# Side-chain changes in a minibinder against a DUF1273 protein

The target was a DUF1273 domain-containing protein from Bacillota.

Target sequence: MVCAFTGHRPEHLPWRTDETDARCAALKAVLQREVSALYQRGFSAFLCGMARGCDLYFAEAVLALRDAGELPDANLTAMLPCPSQAARWDAKTLDRYRQILARCDEVRVLEAEYSPGCMLRRNRAMVDAADVLLTVFDGSEGGTAATIRYAKRRGTEIVPVWL

Starting minibinder sequence: HPLSPRERRKQELQAEINQLQRELFGVFSKIIDVLDQQGEVRRYMPGGGAGRRRMRQLKARLRELKAELQALVVKLEAVHQEKAAL

Computed backbone of the complex, before any changes:
Amino acid sequence: MVCAFTGHRPEHLPWRTDETDARCAALKAVLQREVSALYQRGFSAFLCGMARGCDLYFAEAVLALRDAGELPDANLTAMLPCPSQAARWDAKTLDRYRQILARCDEVRVLEAEYSPGCMLRRNRAMVDAADVLLTVFDGSEGGTAATIRYAKRRGTEIVPVWL
Amino acid sequence: HPLSPRERRKQELQAEINQLQRELFGVFSKIIDVLDQQGEVRRYMPGGGAGRRRMRQLKARLRELKAELQALVVKLEAVHQEKAAL
């Protein structure tokens, strides 16, 4: 079974980009617990959009559990909207992104170039391919809320992690 | 006996986790409904005084639902911690 992820970018997080905050560590621990629980339910394929913020936390949670031997046959697939998603990111975040991509079992690039709406189309493609949507959500409008609405209309199971 | 007291307590805590998750999803669904209502206000009542008043009511409702959801999350994490300590 397939799990897709959606969650907030750093601008929506109480700690922003300061991942030394104890609340960030707590969220990362919850993500590992939820990924492990989904794996025990038969979810072995994990789809990540690789956006800044919670997407990277989710991808790292999957990889950390796999490194620990807890998800022995799990696959991580990066679903990129276009080749240039990370083109304007700072060097540290870009390096993190590239390190995660190198460890993905598959990297799919949906469109040849950036165009308006490509992020939304990527999110819809992930939900379309998924049996469950794991989400980190604070109740605010934005791309995460839009993806959750789409999953609801599709009848996709939603596993919420609330901020 | 087939279950020790520790094992029985773990099962009770797991049942409580499952119940809290159902309650959490219920509040989560209400939050999505409020977001949809905010979208309707933006579409059909832009820039008017009635639209601003309705948006303030919806924002107040959203704050209440977020507080309720946060209380459930705190309780859920406490139950997870108790179970992990067994």

All structures and outcomes described here were computed, and none was measured experimentally.

## The surroundings of target Trp162

The first design, I31Q, changed Ile31 on helix 1 of the binder, which lay against the target's Trp162. According to the prediction, I31Q made the binder worse at holding the target. The complex could not be modelled reliably, so the glutamine's contacts were unknown. A polar amide was probably a poor substitute for hydrocarbon beside the indole ring.

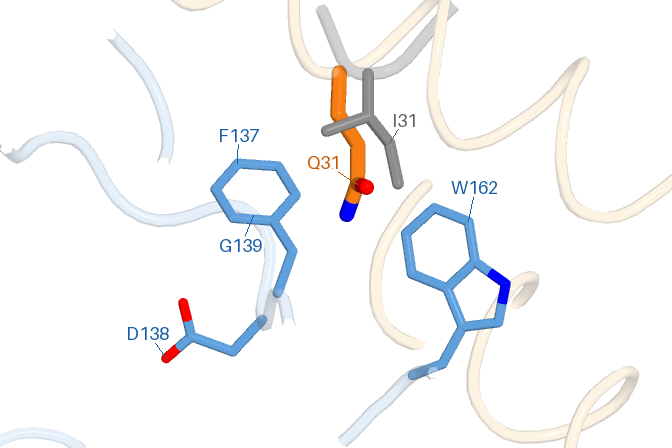
I31Q near target Phe137, Gly139 and Trp162, with the old side chain in gray, the new one in orange and target residues in blue. Dashes in these pictures mark polar contacts in a single prediction; the text counts only contacts that most of the models share.

On helix 2, K66T replaced a binder lysine that rested on target Gly139 and Trp162. Predicted binding was diminished by it, and again no trustworthy arrangement of the two chains emerged. Lysine offers a long aliphatic stem as well as a charge, and the short, branched threonine may have lacked the reach to stand in for it.

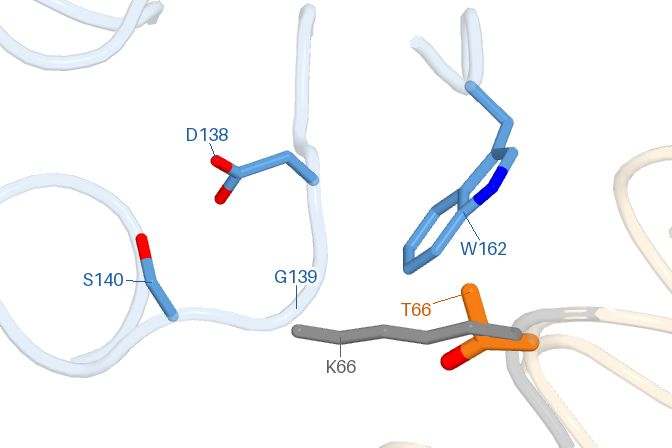
K66T beside target Asp138, Gly139, Ser140 and Trp162.

L24F put an aromatic ring in place of the binder's Leu24, a helix 1 residue touching target Pro160. The change made computed binding essentially no different, and the starting design remained the parent sequence, the one on which changes were made. Phe24 touched both Pro160 and Trp162, while binder Asp36 gained packing against target Arg149. These added contacts brought no evident benefit, suggesting that leucine already supplied enough nonpolar surface.

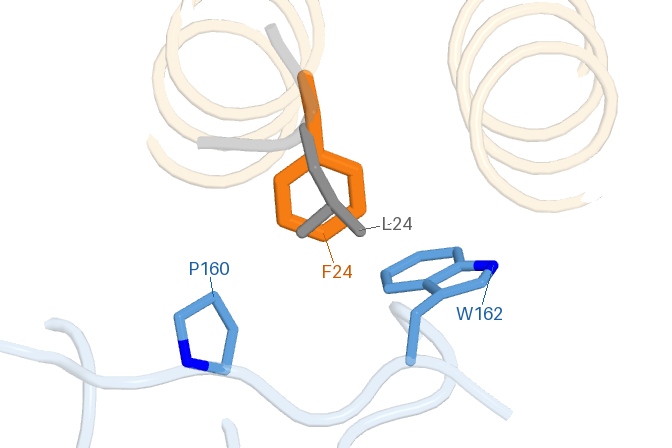
L24F with target Pro160 and Trp162.

V73M lengthened the binder's Val73, which met target Trp162 from helix 2. For this variant, binding was predicted to deteriorate. There was no dependable model to inspect, but the longer, more flexible methionine may have been hard to accommodate where a compact valine had sat.

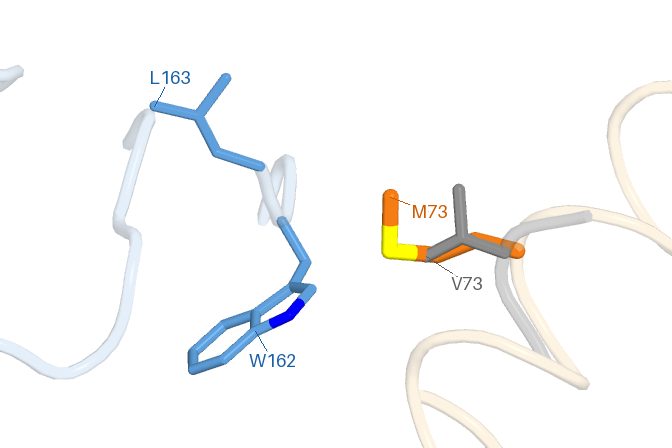
V73M next to target Trp162 and Leu163.

## The target strand from Ile158 to Trp162

F25V shrank the binder's Phe25, on helix 1, whose ring only grazed target Ile158. Our calculations indicated that F25V favored complex formation, and this design became the parent sequence. Val25 settled against target Pro160, although binder Lys66 lost its contact with target Gly139. The smaller side chain probably fitted against the strand more comfortably than a bulky ring that had made little use of its surface.

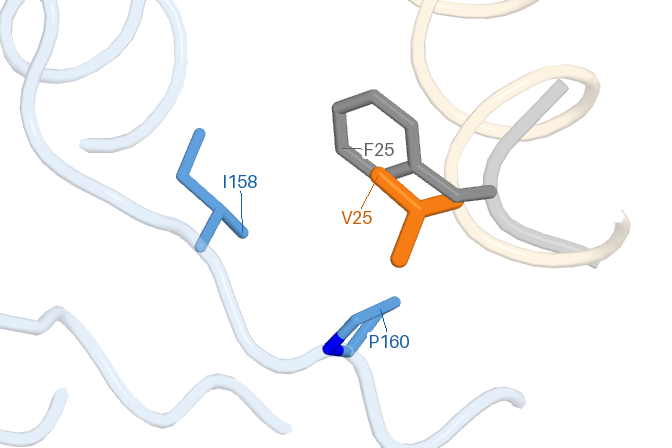
F25V alongside target Ile158 and Pro160.

L69K introduced a charge at the binder's Leu69, another helix 2 residue lying on target Trp162. In the prediction, it left the binder less able to hold the target. Lys69 still touched Trp162 and formed a hydrogen bond to the backbone of target Leu163, but contacts shifted elsewhere. Among other movements, binder Leu24 left target Pro160, and binder Leu35 traded target Phe137 for Glu141. Making room for a long, charged side chain may have cost more than the hydrogen bond returned.

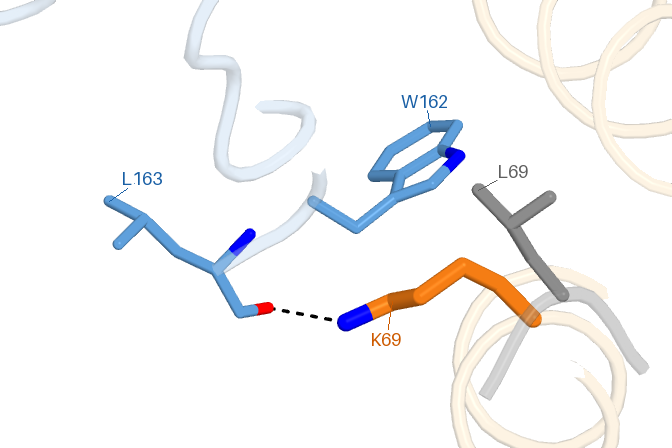
L69K with target Trp162 and Leu163.

## The Phe137 patch and its neighboring loop

I32H altered the binder's Ile32, which extended from helix 1 to target Phe137, Ile148 and Lys152. Modelled binding was greatly diminished by the change. The variant could not be placed on the target with any certainty. A plausible explanation was that the polar imidazole would have had to shed water against a largely hydrophobic surface, with little compensation.

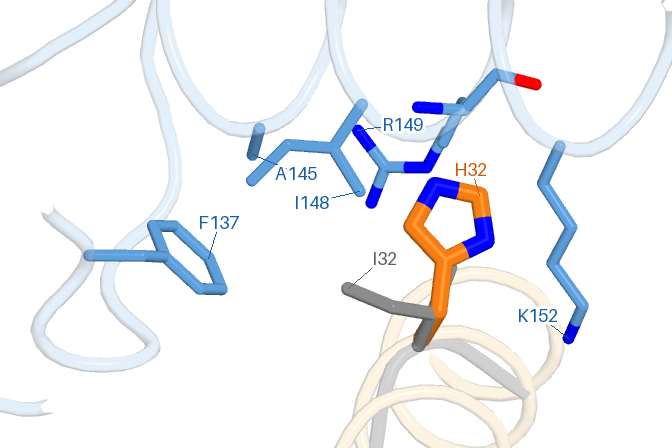
I32H laid onto the pose of the parent sequence, among target Phe137, Ala145, Ile148, Arg149 and Lys152.

K66R kept the positive charge of binder Lys66, which in this parent sequence leaned on target Trp162. It made predicted binding weaker. Arg66 retained the tryptophan contact and added a hydrogen bond to the backbone of target Gly139, so the contacts did not explain the loss. Together with the threonine result, this suggested that lysine's long, slender shape mattered and that charge alone was insufficient.

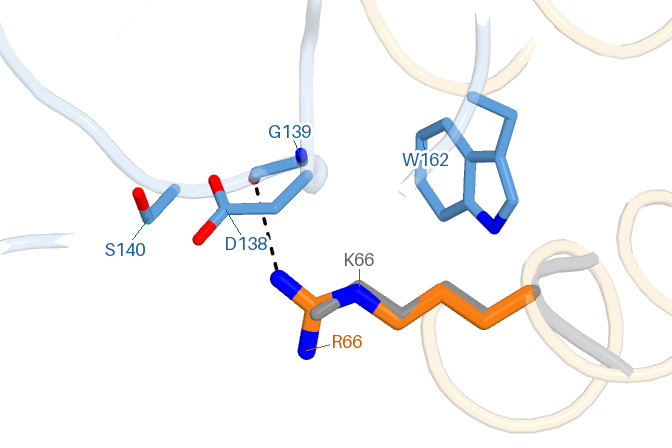
K66R near target Asp138, Gly139, Ser140 and Trp162.

I32L exchanged binder Ile32, still against target Phe137, Ile148 and Lys152, for its isomer. For the I32L variant, computed binding improved greatly, and the change joined F25V in the parent sequence. Leu32 kept Phe137 and Ile148 and reached Ala145 and Arg149 on the target helix in place of Lys152. Elsewhere, binder Gln21 gained a hydrogen bond to target Glu34 and a contact with Pro160, and binder Val25 reached target Ile158. In exchange, binder Phe28 left target Ile148 and Ile158, and binder Ser29 lost a backbone hydrogen bond to target Lys152. Leucine branches one carbon farther from the backbone than isoleucine, which may have let helix 1 seat better along its length.

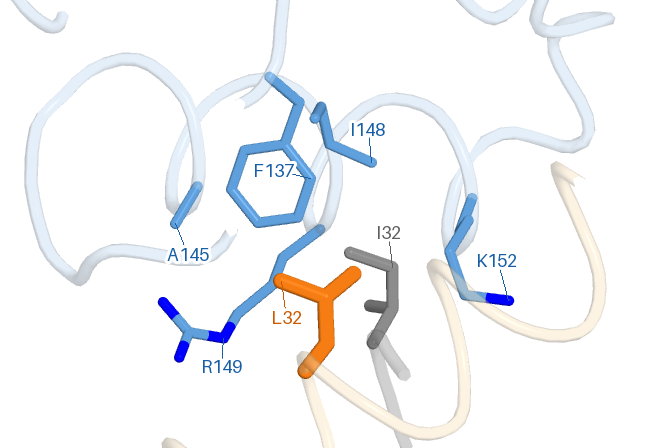
I32L among target Phe137, Ala145, Ile148, Arg149 and Lys152.

## Helix 1 over target Pro160

V25Y placed a phenol ring at binder position 25, where valine now touched target Ile158 and Pro160. The calculations indicated that it strongly disfavored complex formation. They yielded no reliable structure, but both aromatic residues tried here had fared worse than valine, pointing to limited room between helix and strand.

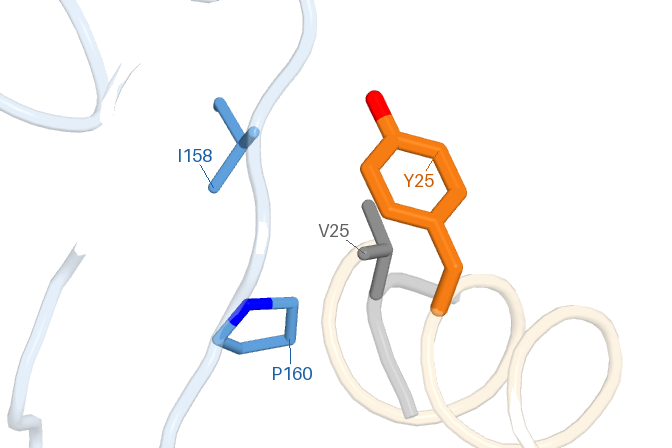
V25Y beside target Ile158 and Pro160.

F28L removed the ring of binder Phe28, which spanned target Phe137, Pro160 and Trp162. According to the prediction, the binder became far worse at holding the target. Leu28 touched Phe137 and Ile148 but no longer reached Pro160 or Trp162. Binder Gln21 and Leu24 also came away from Pro160, and the hydrogen bond to target Glu34 disappeared. The broad ring seemed to join the two hydrophobic areas in a way that leucine could not.

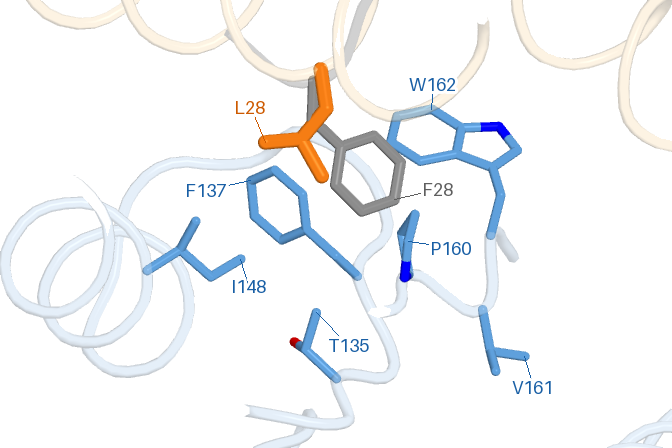
F28L amid target Phe137, Ile148, Pro160 and Trp162.

Q21F replaced binder Gln21, which hydrogen-bonded to target Glu34 and lay against Pro160. Predicted binding was sharply reduced by it. Phe21 contacted target Val159 and Pro160 but could not make the hydrogen bond. Farther along, binder Val25, Ser29 and Ile31 lost their respective contacts with target Ile158, Lys152 and Phe137. Gains that included a salt bridge from binder Asp33 to Lys152 apparently did not offset the lost polar anchor and the disturbed packing.

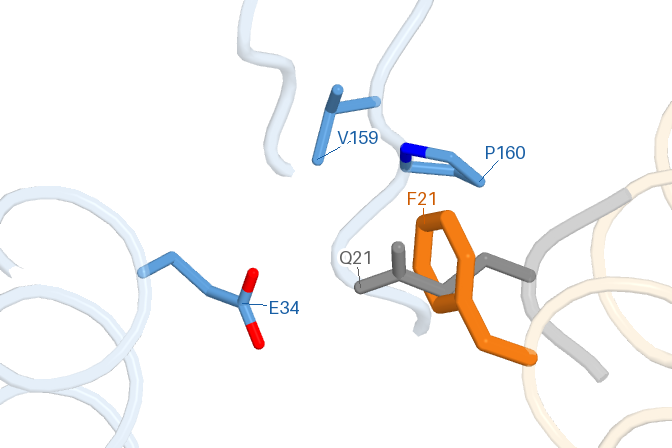
Q21F with target Glu34, Val159 and Pro160.

## Where both helices meet target Trp162

L69A trimmed binder Leu69, on helix 2 against target Trp162, to a methyl group. This made modelled binding stronger, and the change was carried into the parent sequence. Ala69 still touched the tryptophan, and binder Leu24 now reached it as well. Since lysine had done worse than leucine here and alanine did better, less bulk probably allowed the indole to nestle between the helices.

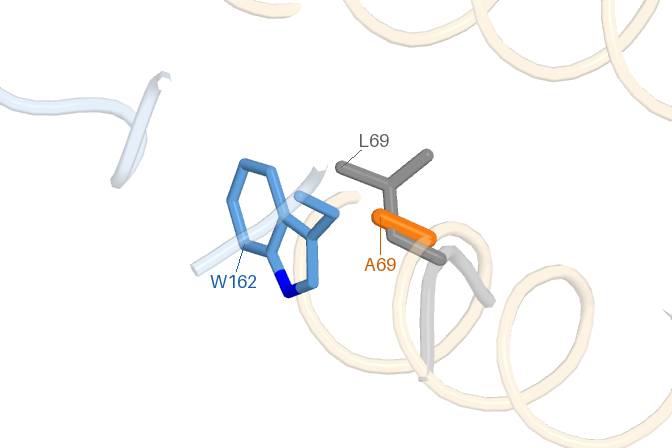
L69A beside target Trp162.

Q70V changed the adjacent binder residue, Gln70, which only brushed target Trp162. For this variant, binding was expected to persist about unchanged, and the parent sequence was retained. Val70 made equally marginal contact, so the position probably lay too far toward the rim for this exchange to matter.

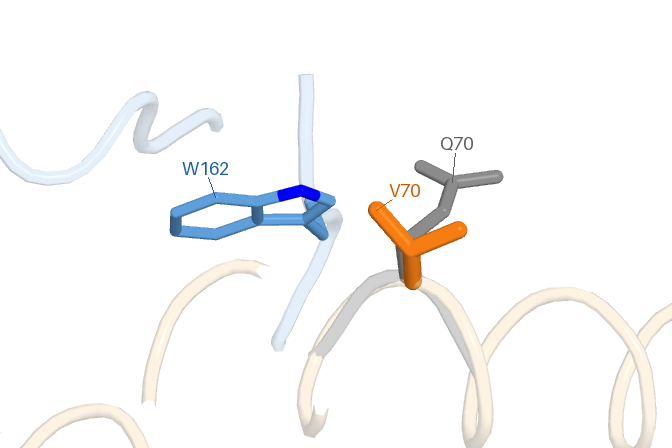
Q70V near target Trp162.

L24R brought a charge to binder Leu24 on helix 1, which by now touched both target Pro160 and Trp162. Our calculations indicated that L24R disfavored complex formation. Arg24 stayed against Pro160 and hydrogen-bonded to its backbone, but lost Trp162. Binder Gln21 also switched its hydrogen bond from target Glu34 to the Pro160 backbone. Given that phenylalanine had been tolerated earlier, polarity seemed a likelier cause than size alone.

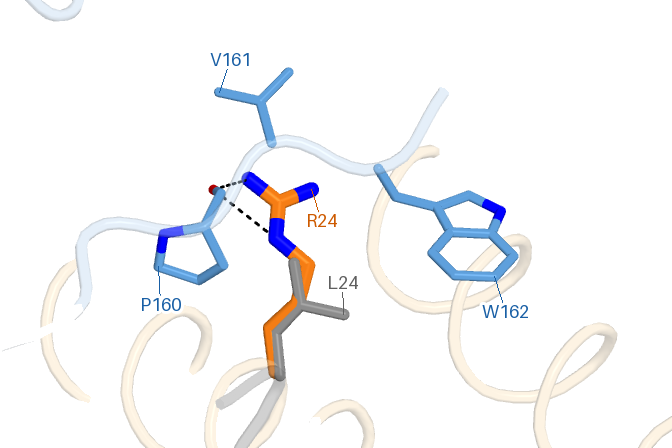
L24R alongside target Pro160, Val161 and Trp162.

## The interface as a whole

The best design was F25V/I32L/L69A, which was predicted to bind far better than the starting sequence and had a confidently modelled interface.

Final sequence: HPLSPRERRKQELQAEINQLQRELVGVFSKILDVLDQQGEVRRYMPGGGAGRRRMRQLKARLRELKAEAQALVVKLEAVHQEKAAL

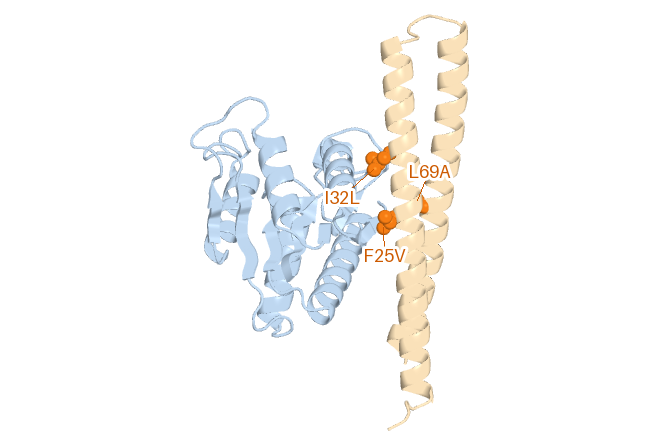
The whole final complex, with the target in pale blue, the binder in pale orange and the side chains of F25V/I32L/L69A as orange spheres.

The predictions favored a hydrophobic face on binder helix 1 with closely matched shapes. This meant leucine at 32 against target Phe137 and the adjacent helix, phenylalanine at 28 bridging to target Pro160 and Trp162, a compact valine at 25, and nonpolar residues at 24 and 31. On helix 2, they favored alanine at 69, valine at 73 and lysine at 66 around target Trp162.

Polar contacts bordered this core, and the predictions preferred binder Gln21, paired with target Glu34, to an aromatic replacement. Binder Ser29 met target Lys152, binder Asp36 met target Arg149, and binder Glu77 and His80 met target Arg33, although those positions were never varied.

The predictions argued against polar or charged side chains at binder positions 24, 31, 32 and 69, even where they added a hydrogen bond. They also argued against aromatic rings at 21 and 25, extra length at 73, threonine or arginine at 66, and loss of the ring at 28.